Researcher: The target is arsenate reductase from Bowdeniella, possibly a single domain of it: MSETTIYHNAACSKSRAAMAELAGREVRVINYLATPPSRDELLELLSMLVDEPSALVRRGDSFIAAGLTRADVESAEQVATVLAEHPELMERPVIVARGRAIIGRPTSRVREFLTEG

The starting minibinder is: SRYLILELKLDGKTYFVYINPETGEVEAIEAETGRILSPKSKNLTKEERRIYEELAKRALEELRRRQ

Predicted structure:
């Protein structure tokens, strides 16, 4: 079986919903707030991401408070830099399997992703 | 770390239970609320500790069944 990884935040309901889809599996679980990914790890993740790089950055109140604008998060390199410095801005959950990565929103996307192989 | 993820029901509530197959360490998260039940948690009520212990017991049994 190929390895499945989730970038997870227990406080996030969509992240918990993704856990339901992963039940019964052995999964590498990354609490990205407790153990923030490095810039290099983020670049690797972004290379596998189906979504555009900018989708990995949450652009709510914390994004604005960090002084960021949309222009700061267009490329994979920019996103990796921003998220290495501001792990709280990372969109979650992120599910990685078979050399691909998705943002698990909506939760049905997770189920579809896990059943494609 | 690598975990076996289980969905367990106890007392009418759903928990996501993570067990490290190498160490046997268990953490649980209440599905509806995100409340974390962990051996590292310092503020568990007596009832939450009872719940954690039962969930951990079931998770260990399931891990053993798979080995």
């Amino acid at each position: 079986m190929s390895e499945t990884t989730i970038y997870h935040n227990a406080a996030c309901s969509k992240s918990r919903a993704a856990m339901a889809e992963l039940a019964g599996r052995e999964v590498r679980v990354i609490n990205y707030l407790a153990t923030p990914p490095s810039r290099d790890e983020l670049l690797e993740l972004l290379s596998m991401l189906v979504d555009e790089p900018s989708a990995l950055v949450r652009r709510g109140d914390s994004f604005i408070a960090a002084g960021l604008t949309r222009a700061d998060v267009e490329s994979a390199e920019q996103v990796a830099t921003v998220l290495a410095e501001h792990p709280e801005l990372m969109e979650r959950p992120v599910i990685v399997a078979r050399g691909r990565a998705i943002i698990g929103r909506p939760t049905s996307r997770v189920r579809e992703f896990l059943t494609e192989g | 770390s690598r975990y076996l993820i289980l969905e367990l029901k106890l007392d009418g509530k759903t928990y996501f239970v993570y067990i490290n197959p190498e160490t046997g360490e268990v953490e649980a998260i209440e599905a509806e609320t995100g409340r974390i039940l962990s051996p590292k948690s310092k503020n568990l009520t007596k009832e939450e500790r009872r719940i954690y212990e039962e969930l951990a017991k079931r998770a260990l049994e399931e891990l053993r069944r798979r080995q």

Modeller: All structures and binding outcomes here come from computation, not experiment.

Researcher: The first design is p.Glu30Lys/p.Glu32Asp. Binder Glu30, on strand 3, grazes target Arg16, while loop residue Glu32 hydrogen-bonds to it through the backbone. What happens?

Modeller: It is predicted to bind far worse, and cannot be placed reliably on the target. Lysine may be unwelcome near a positive arginine, but either edit could be responsible.

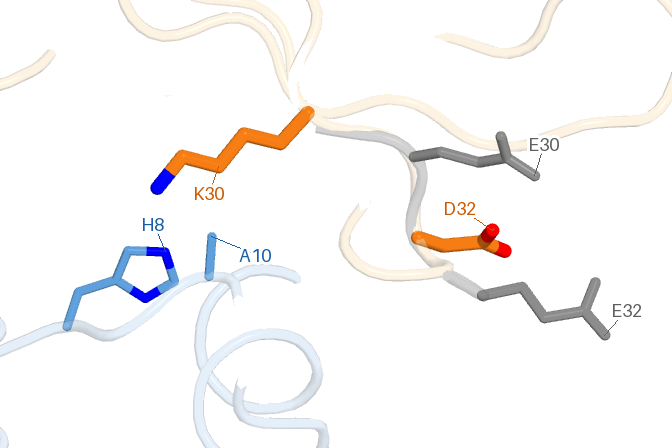
The p.Glu30Lys/p.Glu32Asp edits are overlaid on the parent's pose near target His8 and Ala10, with old side chains gray, new ones orange and target residues blue. Dashes in these pictures mark polar contacts in a single prediction; the discussion ignores those that don't recur across predictions.

Researcher: What about p.Ile5Trp/p.Tyr18Ile? Ile5, on strand 1, packs against target Leu22, Ala23 and Val27, with backbone bonds to Gly24 and Arg25. Tyr18, on strand 2, contacts target Met19 and hydrogen-bonds to His8.

Modeller: The pair is expected to reduce affinity sharply, again with no dependable pose. Tryptophan may be too bulky for that hydrophobic patch, though the Tyr18 edit could also contribute.

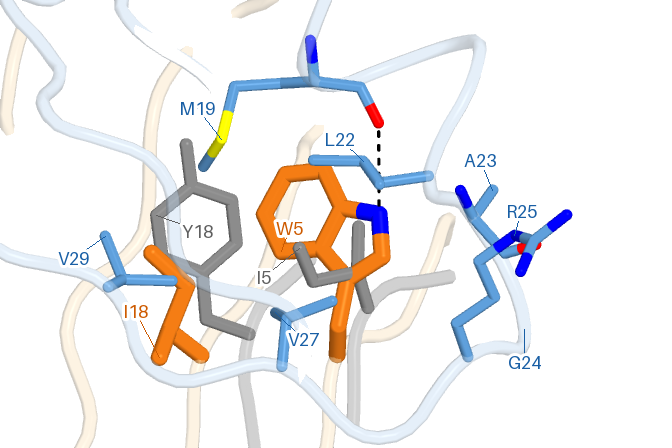
The p.Ile5Trp/p.Tyr18Ile edits appear with target Met19, Leu22, Ala23 and Val27.

Researcher: Consider p.Tyr3Ile/p.Ala31Asn/p.Thr33Val. Tyr3, on strand 1, pairs its backbone with target Val27 and rests on Val29. In the loop, Ala31's backbone bonds to target Arg16, which Thr33 only brushes.

Modeller: This design is far inferior by the score. Ile3 keeps the backbone pairing but leaves target Val29, and Asn31 has no lasting contact. Binder Phe16 also loses target Arg16, so a weakened hold on that arginine may matter.

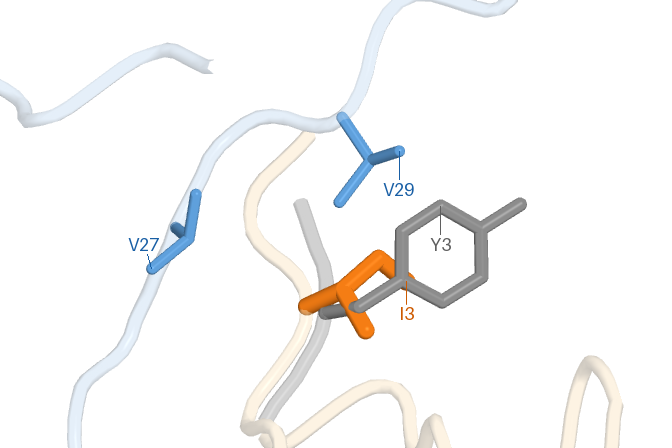
The p.Tyr3Ile edit is shown with target Val27 and Val29.

Researcher: And p.Arg2Leu/p.Tyr3Asn/p.Ile5Met? Arg2, just before strand 1, lies against target Glu3 and Glu26, forming a salt bridge with Glu3. Tyr3 and Ile5 pair with the target's backbone and cover its hydrophobic side chains.

Modeller: Together they are predicted to boost binding greatly, and this becomes the parent. Leu2 gives up the salt bridge but extends its packing to target Val27 and Arg28. Asn3 keeps the backbone bond, and Met5 contacts target Met19 and Leu22. Binder Tyr18 loses its bond to target His8. Leucine's broader packing may outweigh an exposed salt bridge, but no edit can be credited alone.

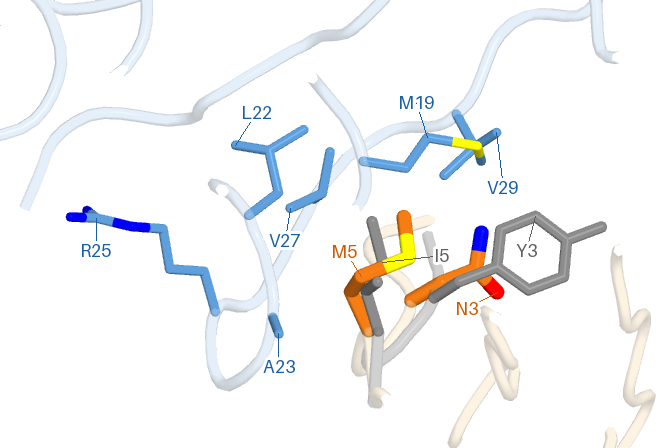
The p.Tyr3Asn/p.Ile5Met edits appear with target Met19, Leu22, Val27 and Val29.

Researcher: How does p.Glu7Ile fare? Glu7, on strand 1, only skims target Ala20 and Ala23.

Modeller: It is predicted to bind worse. Ile7 does pack against both alanines, so the contacts don't explain the loss.

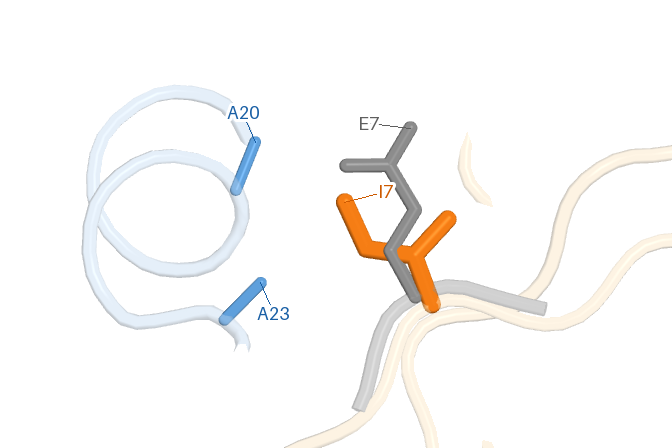
The p.Glu7Ile edit is shown beside target Ala20 and Ala23.

Researcher: What does p.Thr33Gln do, in the loop where Thr33 brushes target Arg16?

Modeller: Predicted binding is about unchanged, so the parent stays. Gln33 is just as peripheral, although binder Ile29 now reaches target Arg16. The position probably contributes little directly.

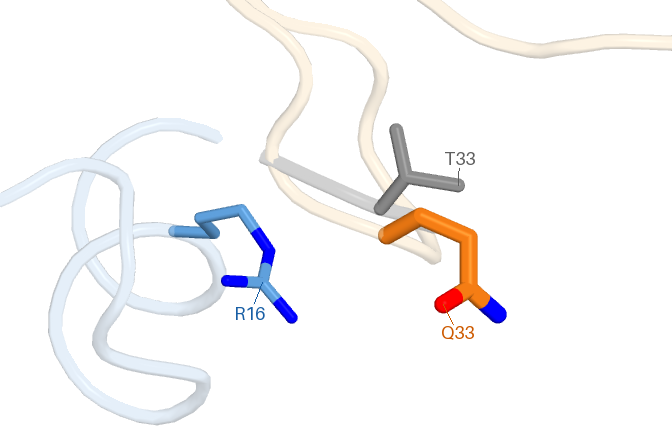
The p.Thr33Gln edit is shown near target Arg16.

Researcher: Take p.Asn3Tyr/p.Leu4Phe/p.Tyr18Leu. Asn3 bonds to the backbone of target Val27, neighbouring Leu4 lightly touches target Gly24 and Arg25, and Tyr18 now lies on target Met19 and Val29.

Modeller: Affinity is expected to be much reduced. Tyr3 regains target Val29, Phe4 packs along Gly24 to Glu26, and Leu18 keeps tyrosine's partners. However, binder Leu2 loses target Glu3 and Arg28, suggesting that the added rings shift this end of the strand.

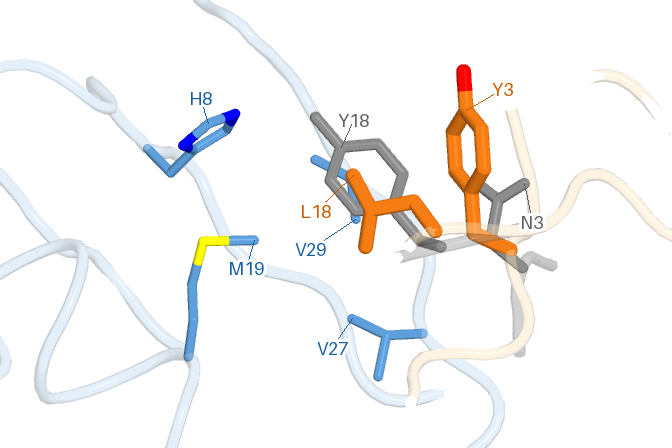
The p.Asn3Tyr/p.Tyr18Leu edits appear with target His8, Met19, Val27 and Val29.

Researcher: What about p.Leu2Phe alone? Leu2 sits against target Glu3, Glu26, Val27 and Arg28.

Modeller: It is inferior by the score. Phe2 loses target Glu26 while keeping the rest, so a flat ring seems to fit less well than branched leucine.

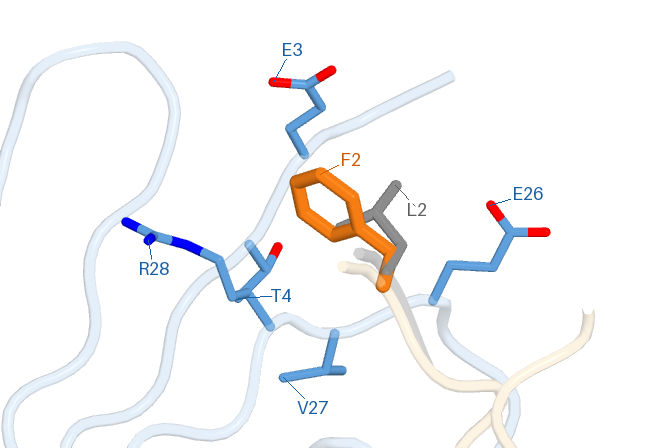
The p.Leu2Phe edit is shown with target Glu3, Glu26, Val27 and Arg28.

Researcher: Next is p.Met5Ile/p.Lys40Arg. Met5 contacts target Met19 and Leu22, while Lys40 sits in a loop with no stable target contact.

Modeller: The combination is predicted to diminish binding severely. Ile5 adds target Ala23, Val27 and Val29, Arg40 stays off the interface, and binder Ile29 loses target Met19. These changes offer no clear explanation for so large a drop.

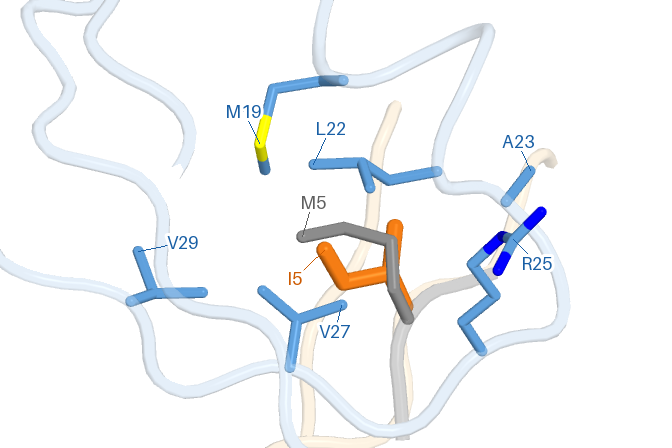
The p.Met5Ile edit appears with target Met19, Leu22, Ala23, Val27 and Val29.

Researcher: And p.Ala31Tyr/p.Glu32Asp, where both loop residues make backbone hydrogen bonds to target Arg16?

Modeller: That design is predicted to bind worse. Tyr31 keeps its bond and leans on the arginine, but Asp32 slips almost out of contact. The lost bond may cost more than the ring supplies.

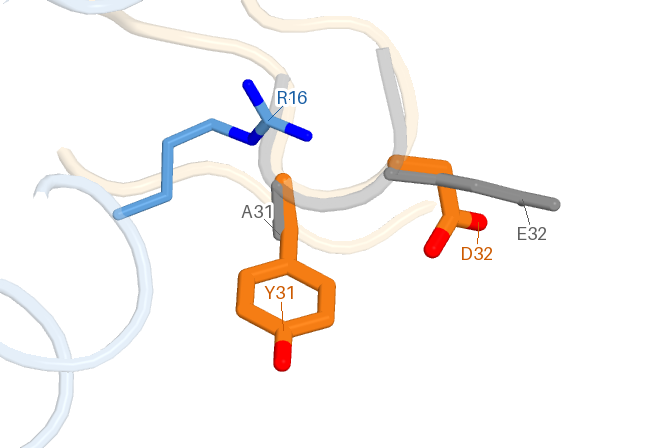
The p.Ala31Tyr/p.Glu32Asp edits are shown with target Arg16.

Researcher: How about p.Phe16Leu? Binder Phe16, on strand 2, rests on the target helix at Arg16, Met19 and Ala20.

Modeller: This edit is expected to enhance affinity and is carried forward. Leu16 keeps the same partners, while binder Met5 gains target Val27 and binder Ile29 gains target Arg16. The smaller hydrophobic side chain probably lets its neighbours settle closer.

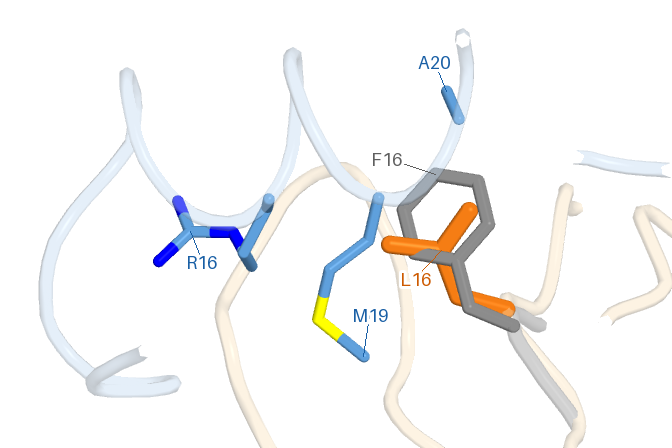
The p.Phe16Leu edit is shown against target Arg16, Met19 and Ala20.

Researcher: With that parent, what does p.Leu2Tyr do? Leu2 still contacts target Glu3 and Glu26 to Arg28.

Modeller: Binding is predicted to diminish. Tyr2 hydrogen-bonds to target Glu3 but, like phenylalanine, misses Glu26, and binder Ile29 loses target Arg16. The new bond apparently cannot compensate for a ring's poorer fit.

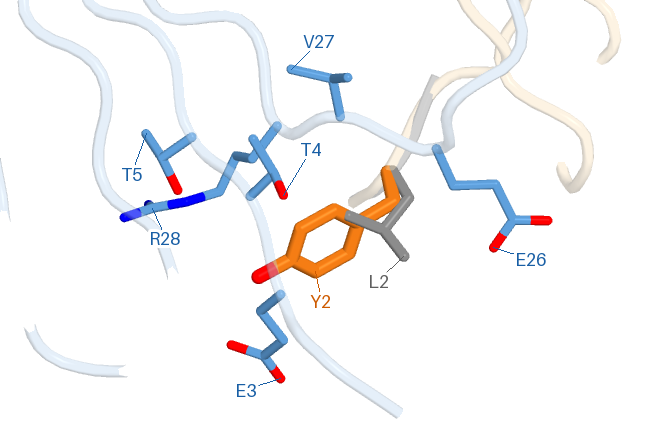
The p.Leu2Tyr edit appears with target Glu3, Glu26, Val27 and Arg28.

Researcher: And p.Leu2Met/p.Glu32Arg, changing that same leucine and the loop residue bonded to target Arg16?

Modeller: By the score, it is inferior. Met2 holds no consistent contact, whereas Arg32 keeps the backbone bond. Lost leucine packing is a plausible cause, though charge repulsion near target Arg16 could contribute.

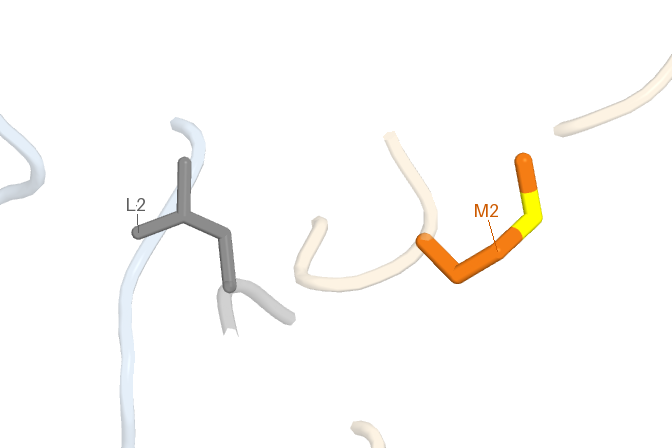
The p.Leu2Met edit is shown with the parent overlaid on the new pose and no target residue near enough to draw.

Researcher: What about p.Gly34Ile? Gly34, on strand 4, only just reaches target Ala10 and Arg16.

Modeller: It is predicted to bind far worse, with no trustworthy pose. There may be little room for a side chain, or the backbone may need a conformation that glycine adopts most easily.

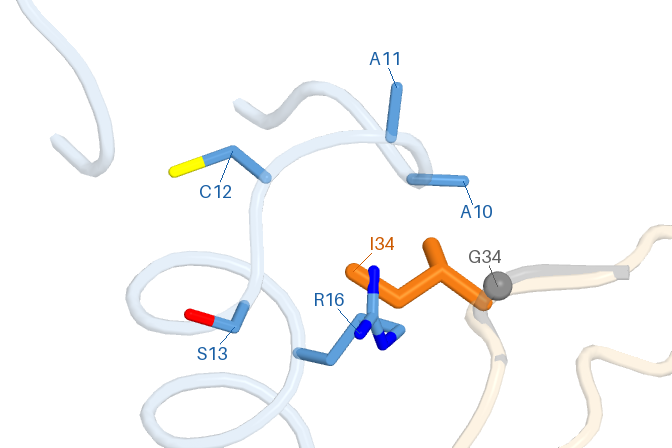
The p.Gly34Ile edit is overlaid on the parent's pose near target Ala10 to Ser13 and Arg16.

Researcher: Consider p.Leu16Ala/p.Glu32Lys. Binder Leu16 covers target Arg16, Met19 and Ala20, and Glu32 bonds to that arginine.

Modeller: A steep reduction in affinity is expected, and the pose becomes uncertain. Alanine probably leaves a gap against the helix, and lysine brings positive charge near the arginine, but their effects can't be separated.

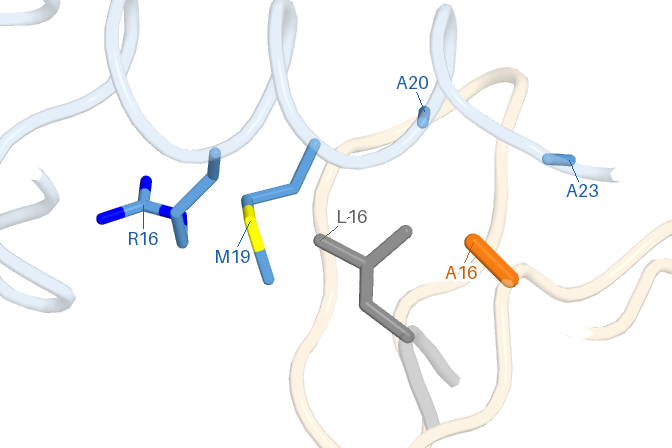
The p.Leu16Ala edit appears with target Arg16, Met19, Ala20 and Ala23.

Researcher: How does p.Met5Ile/p.Tyr18Leu fare? Met5 now packs against target Met19, Leu22 and Val27, and Tyr18 against Met19 and Val29.

Modeller: It is superior by the score and becomes the parent. Ile5 adds target Ala23, Leu18 keeps tyrosine's partners, and binder Leu4 gains target Gly24 and Glu26, although binder Ile29 loses Met19. Both edits appeared earlier in much poorer designs, with other companions and with binder Phe16. That suggests positions 5, 16 and 18 have to fit around target Met19 as a group.

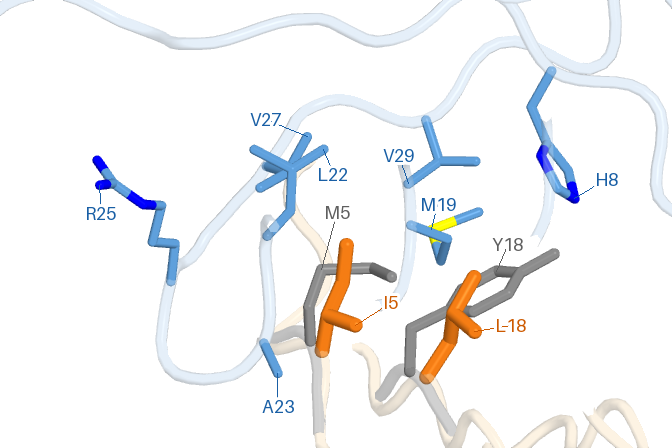
The p.Met5Ile/p.Tyr18Leu edits are shown with target Met19, Leu22, Ala23, Val27 and Val29.

Researcher: And p.Leu4Met/p.Gly34Asn? Leu4 lies along target Gly24, Arg25 and Glu26, while Gly34 skims target Ala10 and Arg16.

Modeller: These edits are predicted to diminish binding greatly. Met4 makes only faint contact. Asn34 hydrogen-bonds to target Arg16, but binder Leu16 and Ala31 lose that arginine, and binder Ile29 loses target Ala10. A side chain at 34 may displace its neighbours, though the loss at position 4 could matter too.

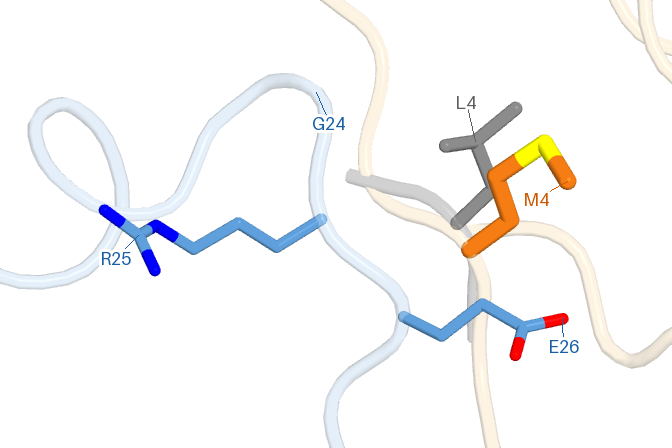
The p.Leu4Met edit appears beside target Gly24, Arg25 and Glu26.

Researcher: What about p.Leu6Trp/p.Thr33Asn? Leu6, on strand 1, grazes target Ala23, and Thr33 grazes target Arg16.

Modeller: The design is predicted to bind much worse. Trp6 finds no stable partner, and Asn33 remains marginal. Binder Leu2, Leu4 and Ile5 lose target Arg28, Gly24 and Leu22, respectively. Since position 33 tolerated glutamine, tryptophan shifting the strand is the likelier cause, but that remains an inference.

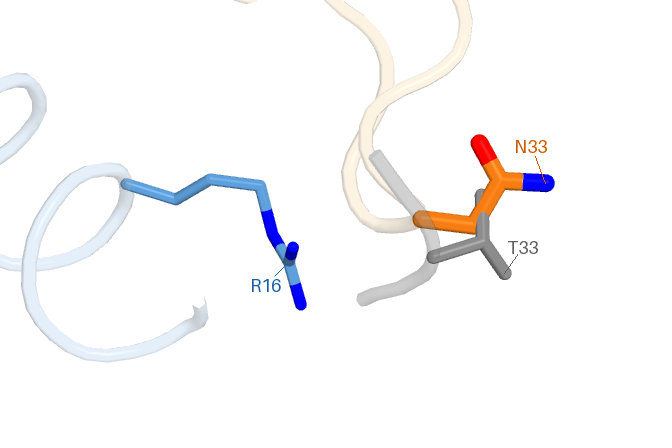
The p.Thr33Asn edit is shown near target Arg16.

Researcher: Then there is p.Leu16Ile/p.Leu18Phe/p.Glu30Tyr. Binder Leu16 contacts target Arg16, Met19 and Ala20, Leu18 contacts Met19 and Val29, and Glu30 brushes Arg16.

Modeller: It is far inferior by the score. Ile16 retains only target Ala20, Phe18 keeps leucine's partners, and Tyr30 reaches target His8 and Ala10, hydrogen-bonding to the histidine. Binder Ala31 and Glu32 both lose their bonds to target Arg16, so the sheet may have shifted away from it.

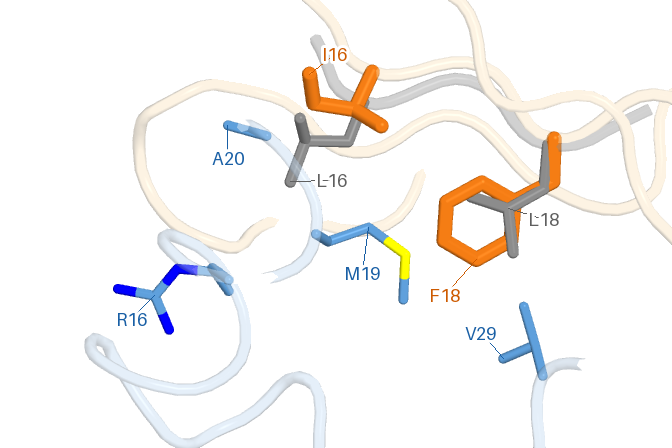
The p.Leu16Ile/p.Leu18Phe edits appear with target Arg16, Met19, Ala20 and Val29.

Researcher: Which design is best overall?

Modeller: The one carrying p.Arg2Leu/p.Tyr3Asn/p.Phe16Leu/p.Tyr18Leu, with Ile5 restored. It is predicted to bind far better than the start, with a confidently modelled interface. Its sequence is: SLNLILELKLDGKTYLVLINPETGEVEAIEAETGRILSPKSKNLTKEERRIYEELAKRALEELRRRQ

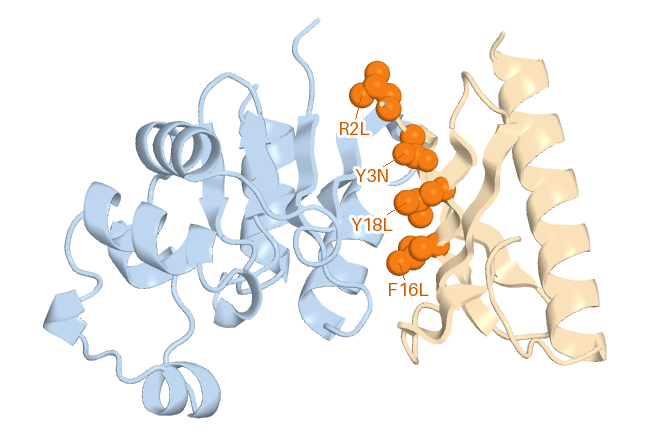
The whole final complex shows the target in pale blue and the binder in pale orange, with side chains that differ from the start as orange spheres.

Researcher: So what does this target want from a binder?

Modeller: The predictions favor a strand whose backbone pairs with target Gly24, Arg25 and Val27, through binder Asn3 and Ile5. Leucine at binder position 2 is preferred to aromatic rings, and Leu4 packs alongside. They also favor medium-sized aliphatic side chains around target Met19: Ile5, Leu16 and Leu18, best judged together.

The best model holds target Arg16 through the backbones of binder Ala31 and Glu32, with Gly34 nearby. Binder Ile29 and Ile36 cover target Ala10, and binder Arg66 bonds to the backbone of target Gly24, though those binder positions were never varied.

The predictions argue against replacing Gly34 and, less certainly because the edits came in combinations, against large rings at positions 4 to 6 and positive charges near target Arg16. They give little reward for a new contact that comes at the expense of existing packing or the backbone bonds to that arginine.